The target is a tetratricopeptide repeat protein from Rheinheimera.

Target sequence: MDTIEQWKHLIRHANSAFAHEHFQLAAALYQQAALLLAEAWPDYQQQIQAADSHHGQDSITLLIICFSISIQNLAETYARQQRWRRCLSTLNRSLTQVQQLQQTIPSAHPANVALLRESCNLRRELCRLSQLSAQPTPSSSGATMLPASPSVH

Starting binder sequence: MVELSEIIMHVEFIPNEKAYRYLRDRYREGEISKEDAKELAEELLEKAEEEGDEEVIEKVKKLMEEVS

This is the structural model for those sequences.
Amino acid sequence: MDTIEQWKHLIRHANSAFAHEHFQLAAALYQQAALLLAEAWPDYQQQIQAADSHHGQDSITLLIICFSISIQNLAETYARQQRWRRCLSTLNRSLTQVQQLQQTIPSAHPANVALLRESCNLRRELCRLSQLSAQPTPSSSGATMLPASPSVH
Amino acid sequence: MVELSEIIMHVEFIPNEKAYRYLRDRYREGEISKEDAKELAEELLEKAEEEGDEEVIEKVKKLMEEVS
Repeated sequence: MDTIEQWKHLIRHANSAFAHEHFQLAAALYQQAALLLAEAWPDYQQQIQAADSHHGQDSITLLIICFSISIQNLAETYARQQRWRRCLSTLNRSLTQVQQLQQTIPSAHPANVALLRESCNLRRELCRLSQLSAQPTPSSSGATMLPASPSVH
Repeated sequence: MVELSEIIMHVEFIPNEKAYRYLRDRYREGEISKEDAKELAEELLEKAEEEGDEEVIEKVKKLMEEVS
């Protein structure tokens, strides 16, 4: 099965879980979606270095976009669970990964446009979610501001 | 620089509330046409209806009026 088609199945399932507020399931599925694409990156990098295919251009651009979507959705899921450290570290690590990939792509390659755009999207999300993490949640009642209480109690 | 295919990917594959905001912002910032925004909003509406996402349904219907 094509990697992007497998990704589409995972992301649709994760989005359904997210919409139903099954955030632990959604996070697991978004994480699987991101890992699927990260495992495929070396093969796509080989296609770029071979410099032999229009097909390689479209494939790596699509992979970059799908990875970025997976990470943004994962970070949003962690934010909805109020797992702010996990949320922000996910975005920071992914920015590092995208920057490392950019160093392996020729500067004239069309995939660099997608890399720059998705890096900006990830930075925008990092800034937005950092600001949200600093806000108390006044509209949802103050009970969730207590750091000690696990939900079991 | 045809970003429409990238916008389609984001709208289709991010959670519905975020997809609504993404589409709204792309339209209001002039990055997609009125016709493309309407088509994408109709697709997002269908997705939100399939999932029973009532809050997003109302937001998308309001956006569809704006892009009409």

All structures and effects described here come from computational prediction, and real binding may differ.

The first variant combined Glu12Asp and Phe13Met in the binder's first helix. Neither original residue had known contacts, because the starting design could not be placed reliably on the target. The pair was predicted to destabilize the complex. The binding mode remained uncertain, leaving no structural explanation.

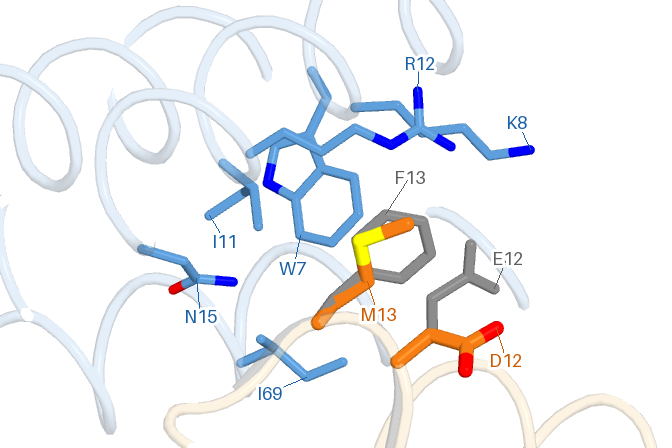
Glu12Asp and Phe13Met near target Trp7, Ile11 and Arg12, with old side chains in gray, new ones in orange and target residues in blue. Dashes in these pictures mark polar contacts in a single prediction; the discussion ignores those that don't recur across predictions.

Glu12Asn and Phe13Leu replaced the same residues of the starting design with a neutral amide and an aliphatic side chain. This variant was also predicted to destabilize the complex, and its placement was unresolved.

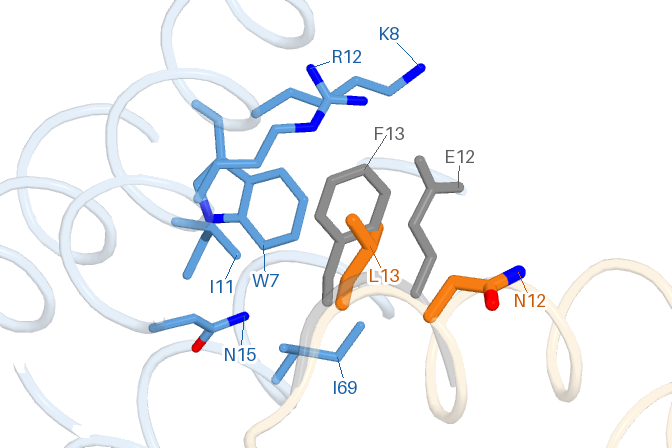
Glu12Asn and Phe13Leu with target Trp7, Ile11 and Arg12.

Glu6Leu and Glu12Val made two acidic positions in the first helix hydrophobic, neither having established contacts. The prediction was a less stable complex, again without a dependable orientation.

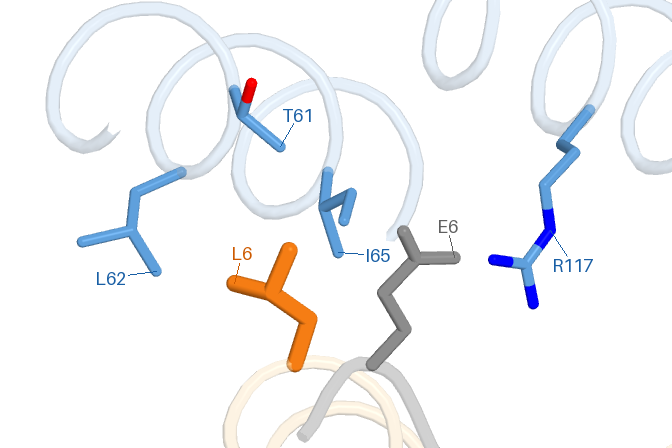
Glu6Leu with target Leu62, Ile65 and Arg117.

Phe13Leu was next paired with Asp53Tyr, in a binder loop whose contacts were equally unknown. Together they were predicted to destabilize the complex. No clear interface emerged, and the starting design remained the running best.

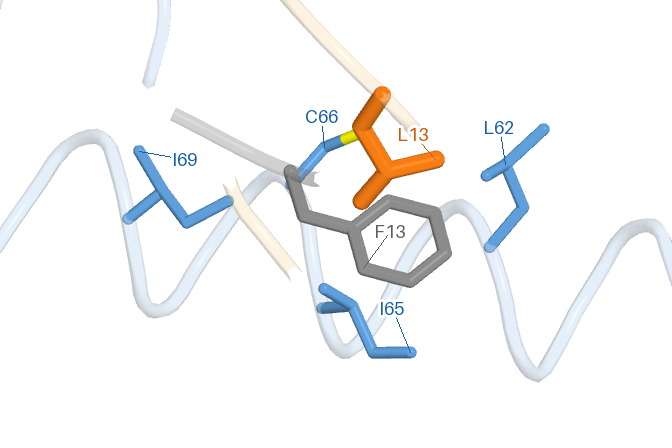
Phe13Leu, with the old binder overlaid on the new pose, near target Leu62, Ile65 and Ile69.

Lys18Arg and Arg26Lys exchanged basic side chains at two positions in the second helix, both without defined partners. They were predicted to stabilize the complex greatly, and this variant became the running best. The binder now docked convincingly, with Arg18 lying against target Gln72 and Asn73 and hydrogen-bonding to Asn73. Lys26 sat near the similarly charged target Arg124. Arginine's flat guanidinium group suits such amide partners, making Arg18 the likelier contributor, although the two substitutions were not separated.

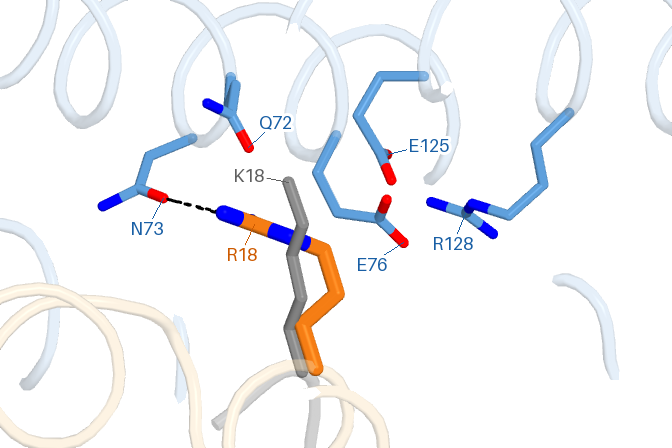
Lys18Arg with target Gln72, Asn73 and Glu76.

Arg18Tyr put an aromatic ring in place of the arginine that touched target Gln72 and Asn73. On its own, it was predicted to destabilize the complex. The binder shifted, and Tyr18 rested against target Phe18 and Glu76, forming hydrogen bonds to Glu76 and Arg80. These contacts apparently did not compensate for leaving the two amides, even though binder Lys26 no longer sat close to target Arg124.

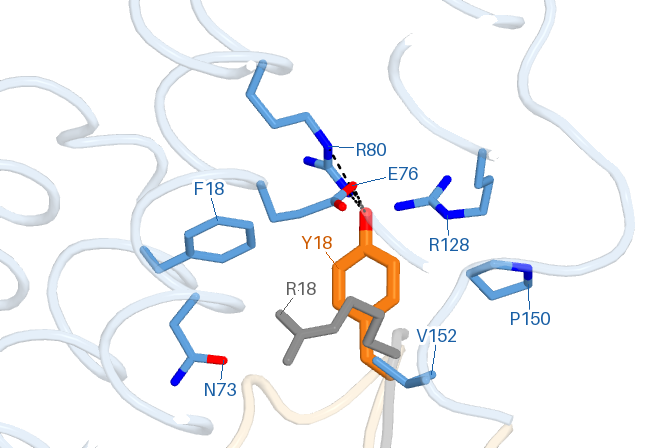
Arg18Tyr with target Phe18, Asn73, Glu76 and Arg80.

Lys47Arg and Lys62Glu altered the binder's third and fourth helices, where neither lysine touched the target consistently. The pair was predicted to stabilize the complex and joined the running best. The new side chains also stayed off the interface, but binder Arg18 gained a hydrogen bond to target Gln72. Any benefit was presumably indirect, perhaps through the binder's fold or overall charge.

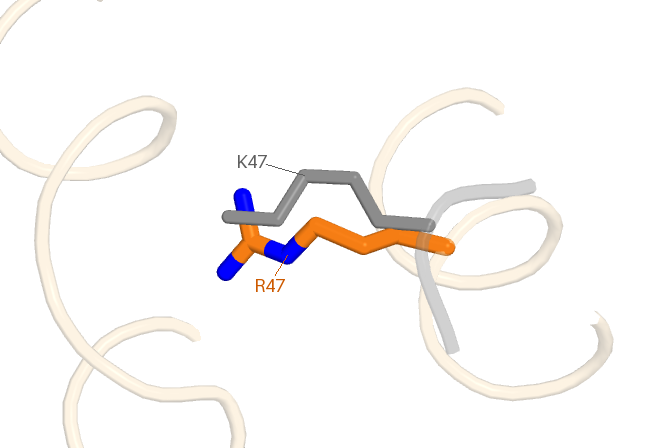
Lys47Arg, with no target residue near enough to draw.

Glu39Asp shortened an acidic side chain in the third helix that had no lasting contact with the target. Predicted stability was essentially unchanged, and the substitution was not kept. Asp39 likewise found no partner.

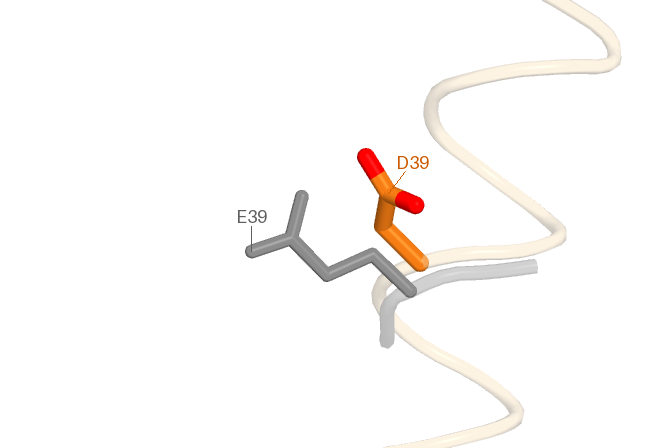
Glu39Asp, with no target residue within drawing range.

Lys38Leu removed the charge from the neighboring binder residue, also off the interface. The complex was predicted to be about as stable as before, so the running best stood. Leu38 made no regular target contact, suggesting that this spot mattered little for recognition.

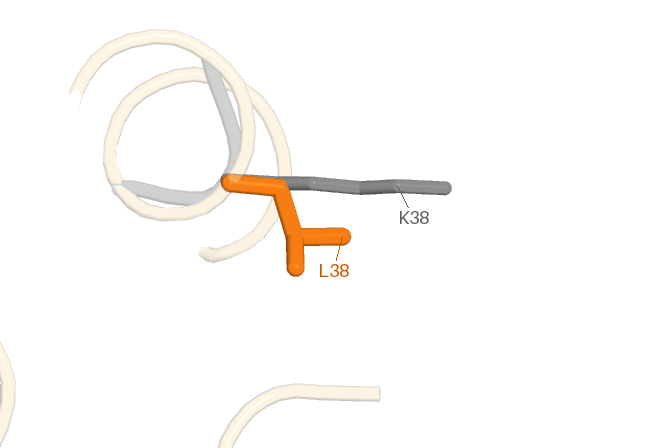
Lys38Leu, with no target residue nearby.

Glu6Ala and Ile14Leu changed two interface residues. Binder Glu6 had leaned on target Ile65 and formed a salt bridge with Arg117, while Ile14, in the loop after the first helix, had rested on target Ile69. The combination was predicted to destabilize the complex. Ala6 still touched Ile65 but could not form the salt bridge, and Leu14 only grazed target Asn15, Ile69, Gln72 and Asn73. Binder Met1 and Val2 lost their hold on Arg117, and Arg18 stopped packing against Gln72. Loosening around Arg117 was a plausible cause, though either substitution could have contributed.

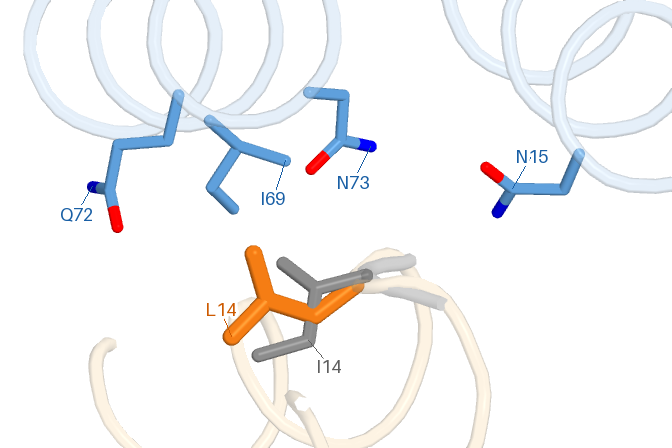
Ile14Leu with target Asn15, Ile69, Gln72 and Asn73.

Glu6Lys reversed the charge facing target Arg117, and Phe13Ile accompanied it. Binder Phe13 had nestled among target Trp7, Lys8, Ile11, Arg12 and Ile69, with its backbone hydrogen-bonded to Asn15 and Asn73. A large destabilization of the complex was predicted, and the binder no longer had a reliable position. Repulsion from Arg117 and the loss of a broad aromatic surface could each have been responsible.

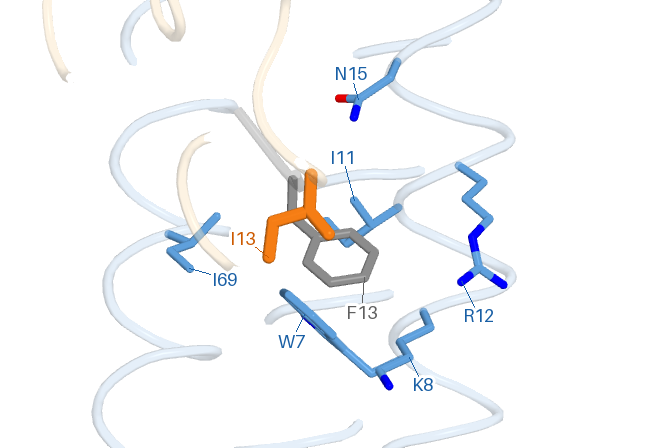
Phe13Ile with target Trp7, Lys8, Ile11, Arg12 and Ile69.

Glu6Gln and Arg18Thr neutralized the binder's salt-bridge partner for target Arg117 and shortened the residue that had bonded to Gln72 and Asn73 and touched Glu76. This pair was predicted to destabilize the complex severely. Gln6 lay against Ile65 and Arg117 and hydrogen-bonded to target Glu118, while Thr18 merely brushed Glu76. Binder Glu3 took over the salt bridge, but Met1 and Val2 left Arg117, and Ile14 left target Ile69. Threonine was probably too short to replace arginine's hydrogen bonds, though its share of the loss was not isolated.

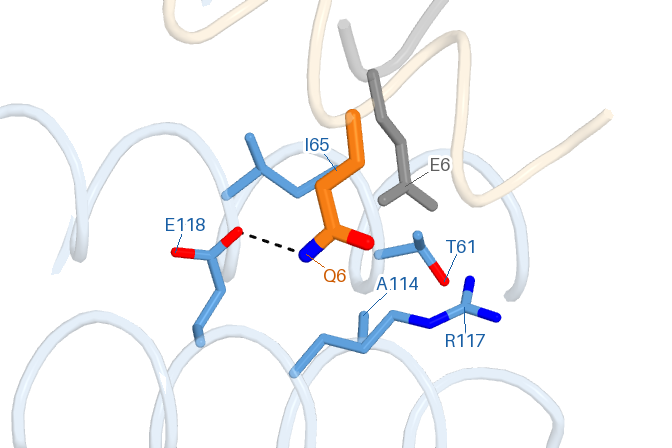
Glu6Gln with target Ile65, Arg117 and Glu118.

Glu6Asp and Arg18Lys kept both charges while changing the side chains that met target Arg117 and the Gln72 and Asn73 pair. The complex was predicted to be far less stable. Asp6 touched Ile65 without bridging to Arg117, and Lys18 formed a salt bridge with target Glu125 instead of bonding to the amides. Charge alone seemed insufficient, with reach and hydrogen-bond geometry likely mattering at one or both positions.

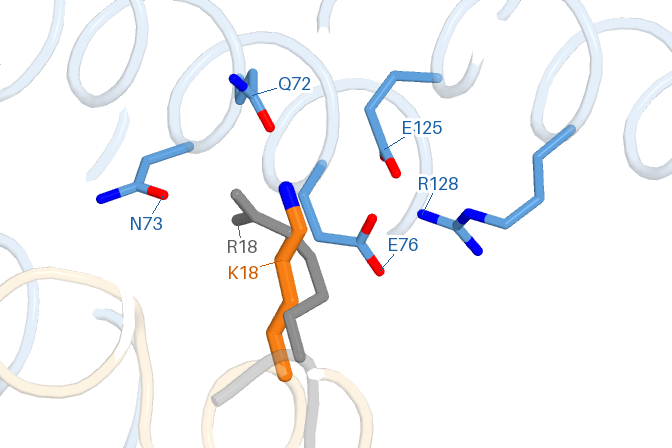
Arg18Lys with target Gln72, Asn73 and Glu125.

Ile14Ala trimmed the binder loop residue that rested on target Ile69. This single substitution was predicted to stabilize the complex markedly and was carried forward. Ala14 made only glancing contact with target Asn15 and Asn73, but two salt bridges appeared, from binder Arg21 to target Glu76 and from binder Glu29 to target Arg124. Binder Arg18 also moved away from Glu76 and from the positive charge of target Arg128. Removing bulk from the loop may have let the second helix settle more favorably.

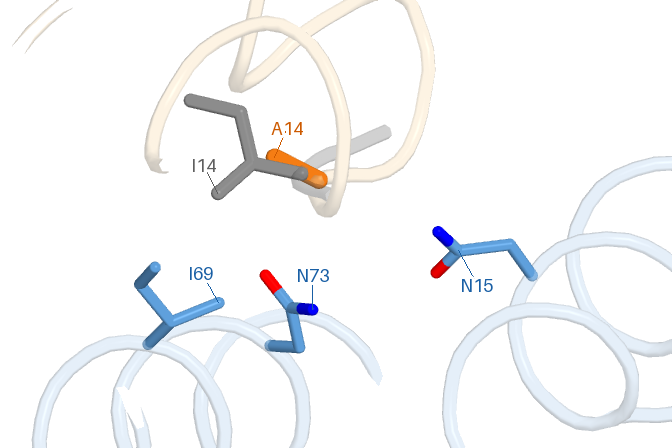
Ile14Ala with target Asn15, Ile69 and Asn73.

Arg18Met and Arg21Lys changed two arginines in the second helix. Arg18 had bonded to target Gln72 and Asn73, while Arg21 had bridged to Glu76 and Glu125 and lain against Arg128. The substitutions were predicted to destabilize the complex. Met18 packed against Gln72, Asn73 and Glu76 without hydrogen bonds, and Lys21 lost both salt bridges while staying near Arg128. A new bridge from binder Glu17 to target Arg80 apparently could not offset these losses.

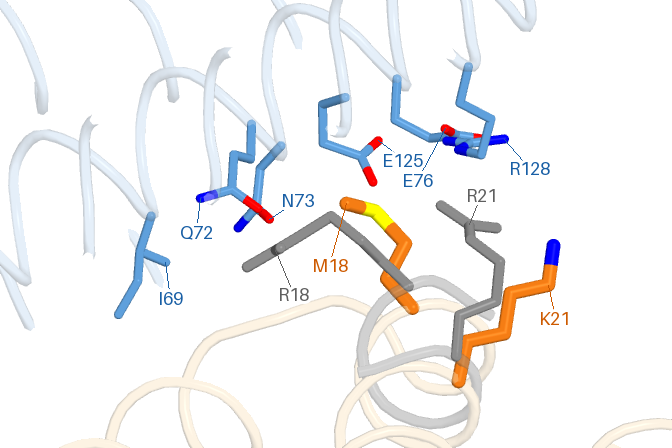
Arg18Met and Arg21Lys with target Gln72, Asn73, Glu76, Glu125 and Arg128.

His10Phe was combined with Arg18Pro. Binder His10, in the first helix, had touched target Ile69 and hydrogen-bonded to Glu118, and Arg18 had held Gln72 and Asn73. A less stable complex was predicted. Phe10 contacted Ile69 and Gln72, and Pro18 only Glu76, so both positions lost their hydrogen bonds, a likely source of the decline. Proline may also have strained the helix. Binder Glu17 paired with target Arg80 but came close to the negative Glu76.

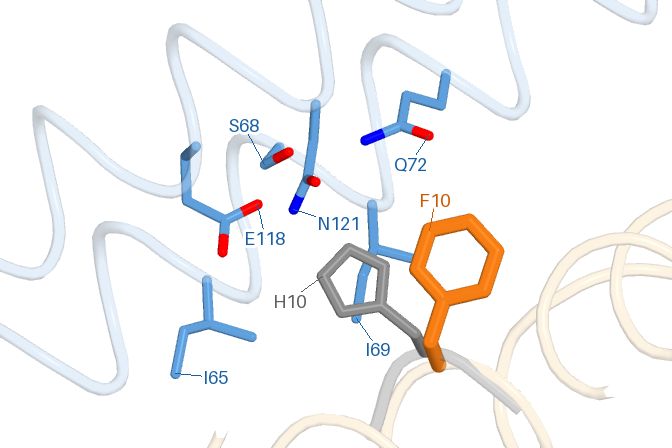
His10Phe with target Ile69, Gln72 and Glu118.

Glu6Trp and His10Val placed hydrophobic side chains where the binder had bonded to target Arg117 and Glu118 and touched Ile65 and Ile69. They were predicted to destabilize the complex substantially. Trp6 spread across target Thr61, Ile65, Val113, Ala114 and Arg117, Val10 kept only the Ile69 contact, and binder Glu3 bridged to Arg117. Wider packing seemed a poor trade for the two original polar interactions.

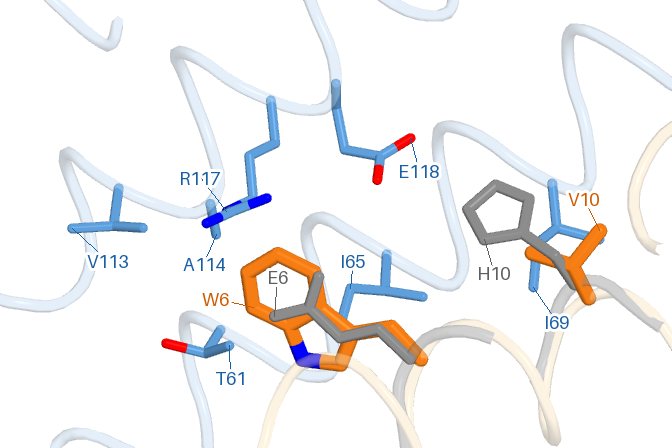
Glu6Trp and His10Val with target Ile65, Ile69, Arg117 and Glu118.

The best design overall was the Ile14Ala variant, which also carried Lys18Arg, Arg26Lys, Lys47Arg and Lys62Glu. It had a confidently modelled interface and was predicted to form a far more stable complex than the starting design.

Final binder sequence: MVELSEIIMHVEFAPNERAYRYLRDKYREGEISKEDAKELAEELLERAEEEGDEEVIEKVKELMEEVS

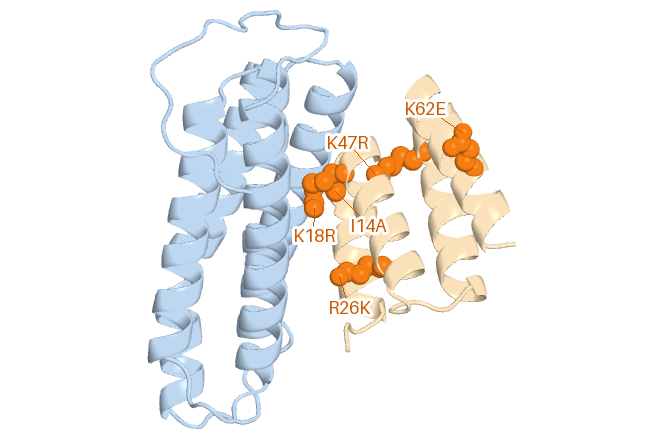
The final complex, with the target in pale blue, the binder in pale orange and side chains that differ from the start as orange spheres.

For this target, the predictions favored a binder whose first helix combined hydrophobic packing with well-placed polar groups. Phe13 supplied an aromatic ring against target Trp7, Lys8, Ile11 and Arg12, and backbone hydrogen bonds to Asn15 and Asn73. Glu6 and His10 covered target Ile65 and Ile69 while bonding to Arg117 and Glu118. These three positions were only changed alongside others, so their individual importance remained an inference. In the modelled complex, further support came from binder Met1 and Val2 at target Arg117, Met9 at Trp7 and Leu62, Glu12 at Arg12, and Pro15 at Phe18 and Asn73.

The clearest single-residue preferences were for a small alanine over isoleucine at binder position 14, and for arginine over tyrosine at position 18, facing target Gln72 and Asn73. The favored second helix also offered Arg21 to target Glu76 and Glu125, and Glu29 to Arg124. The predictions argued against restoring bulk at position 14, trading the polar contacts at positions 6, 10 and 18 for hydrophobic packing, or assuming that another residue of the same charge would preserve them.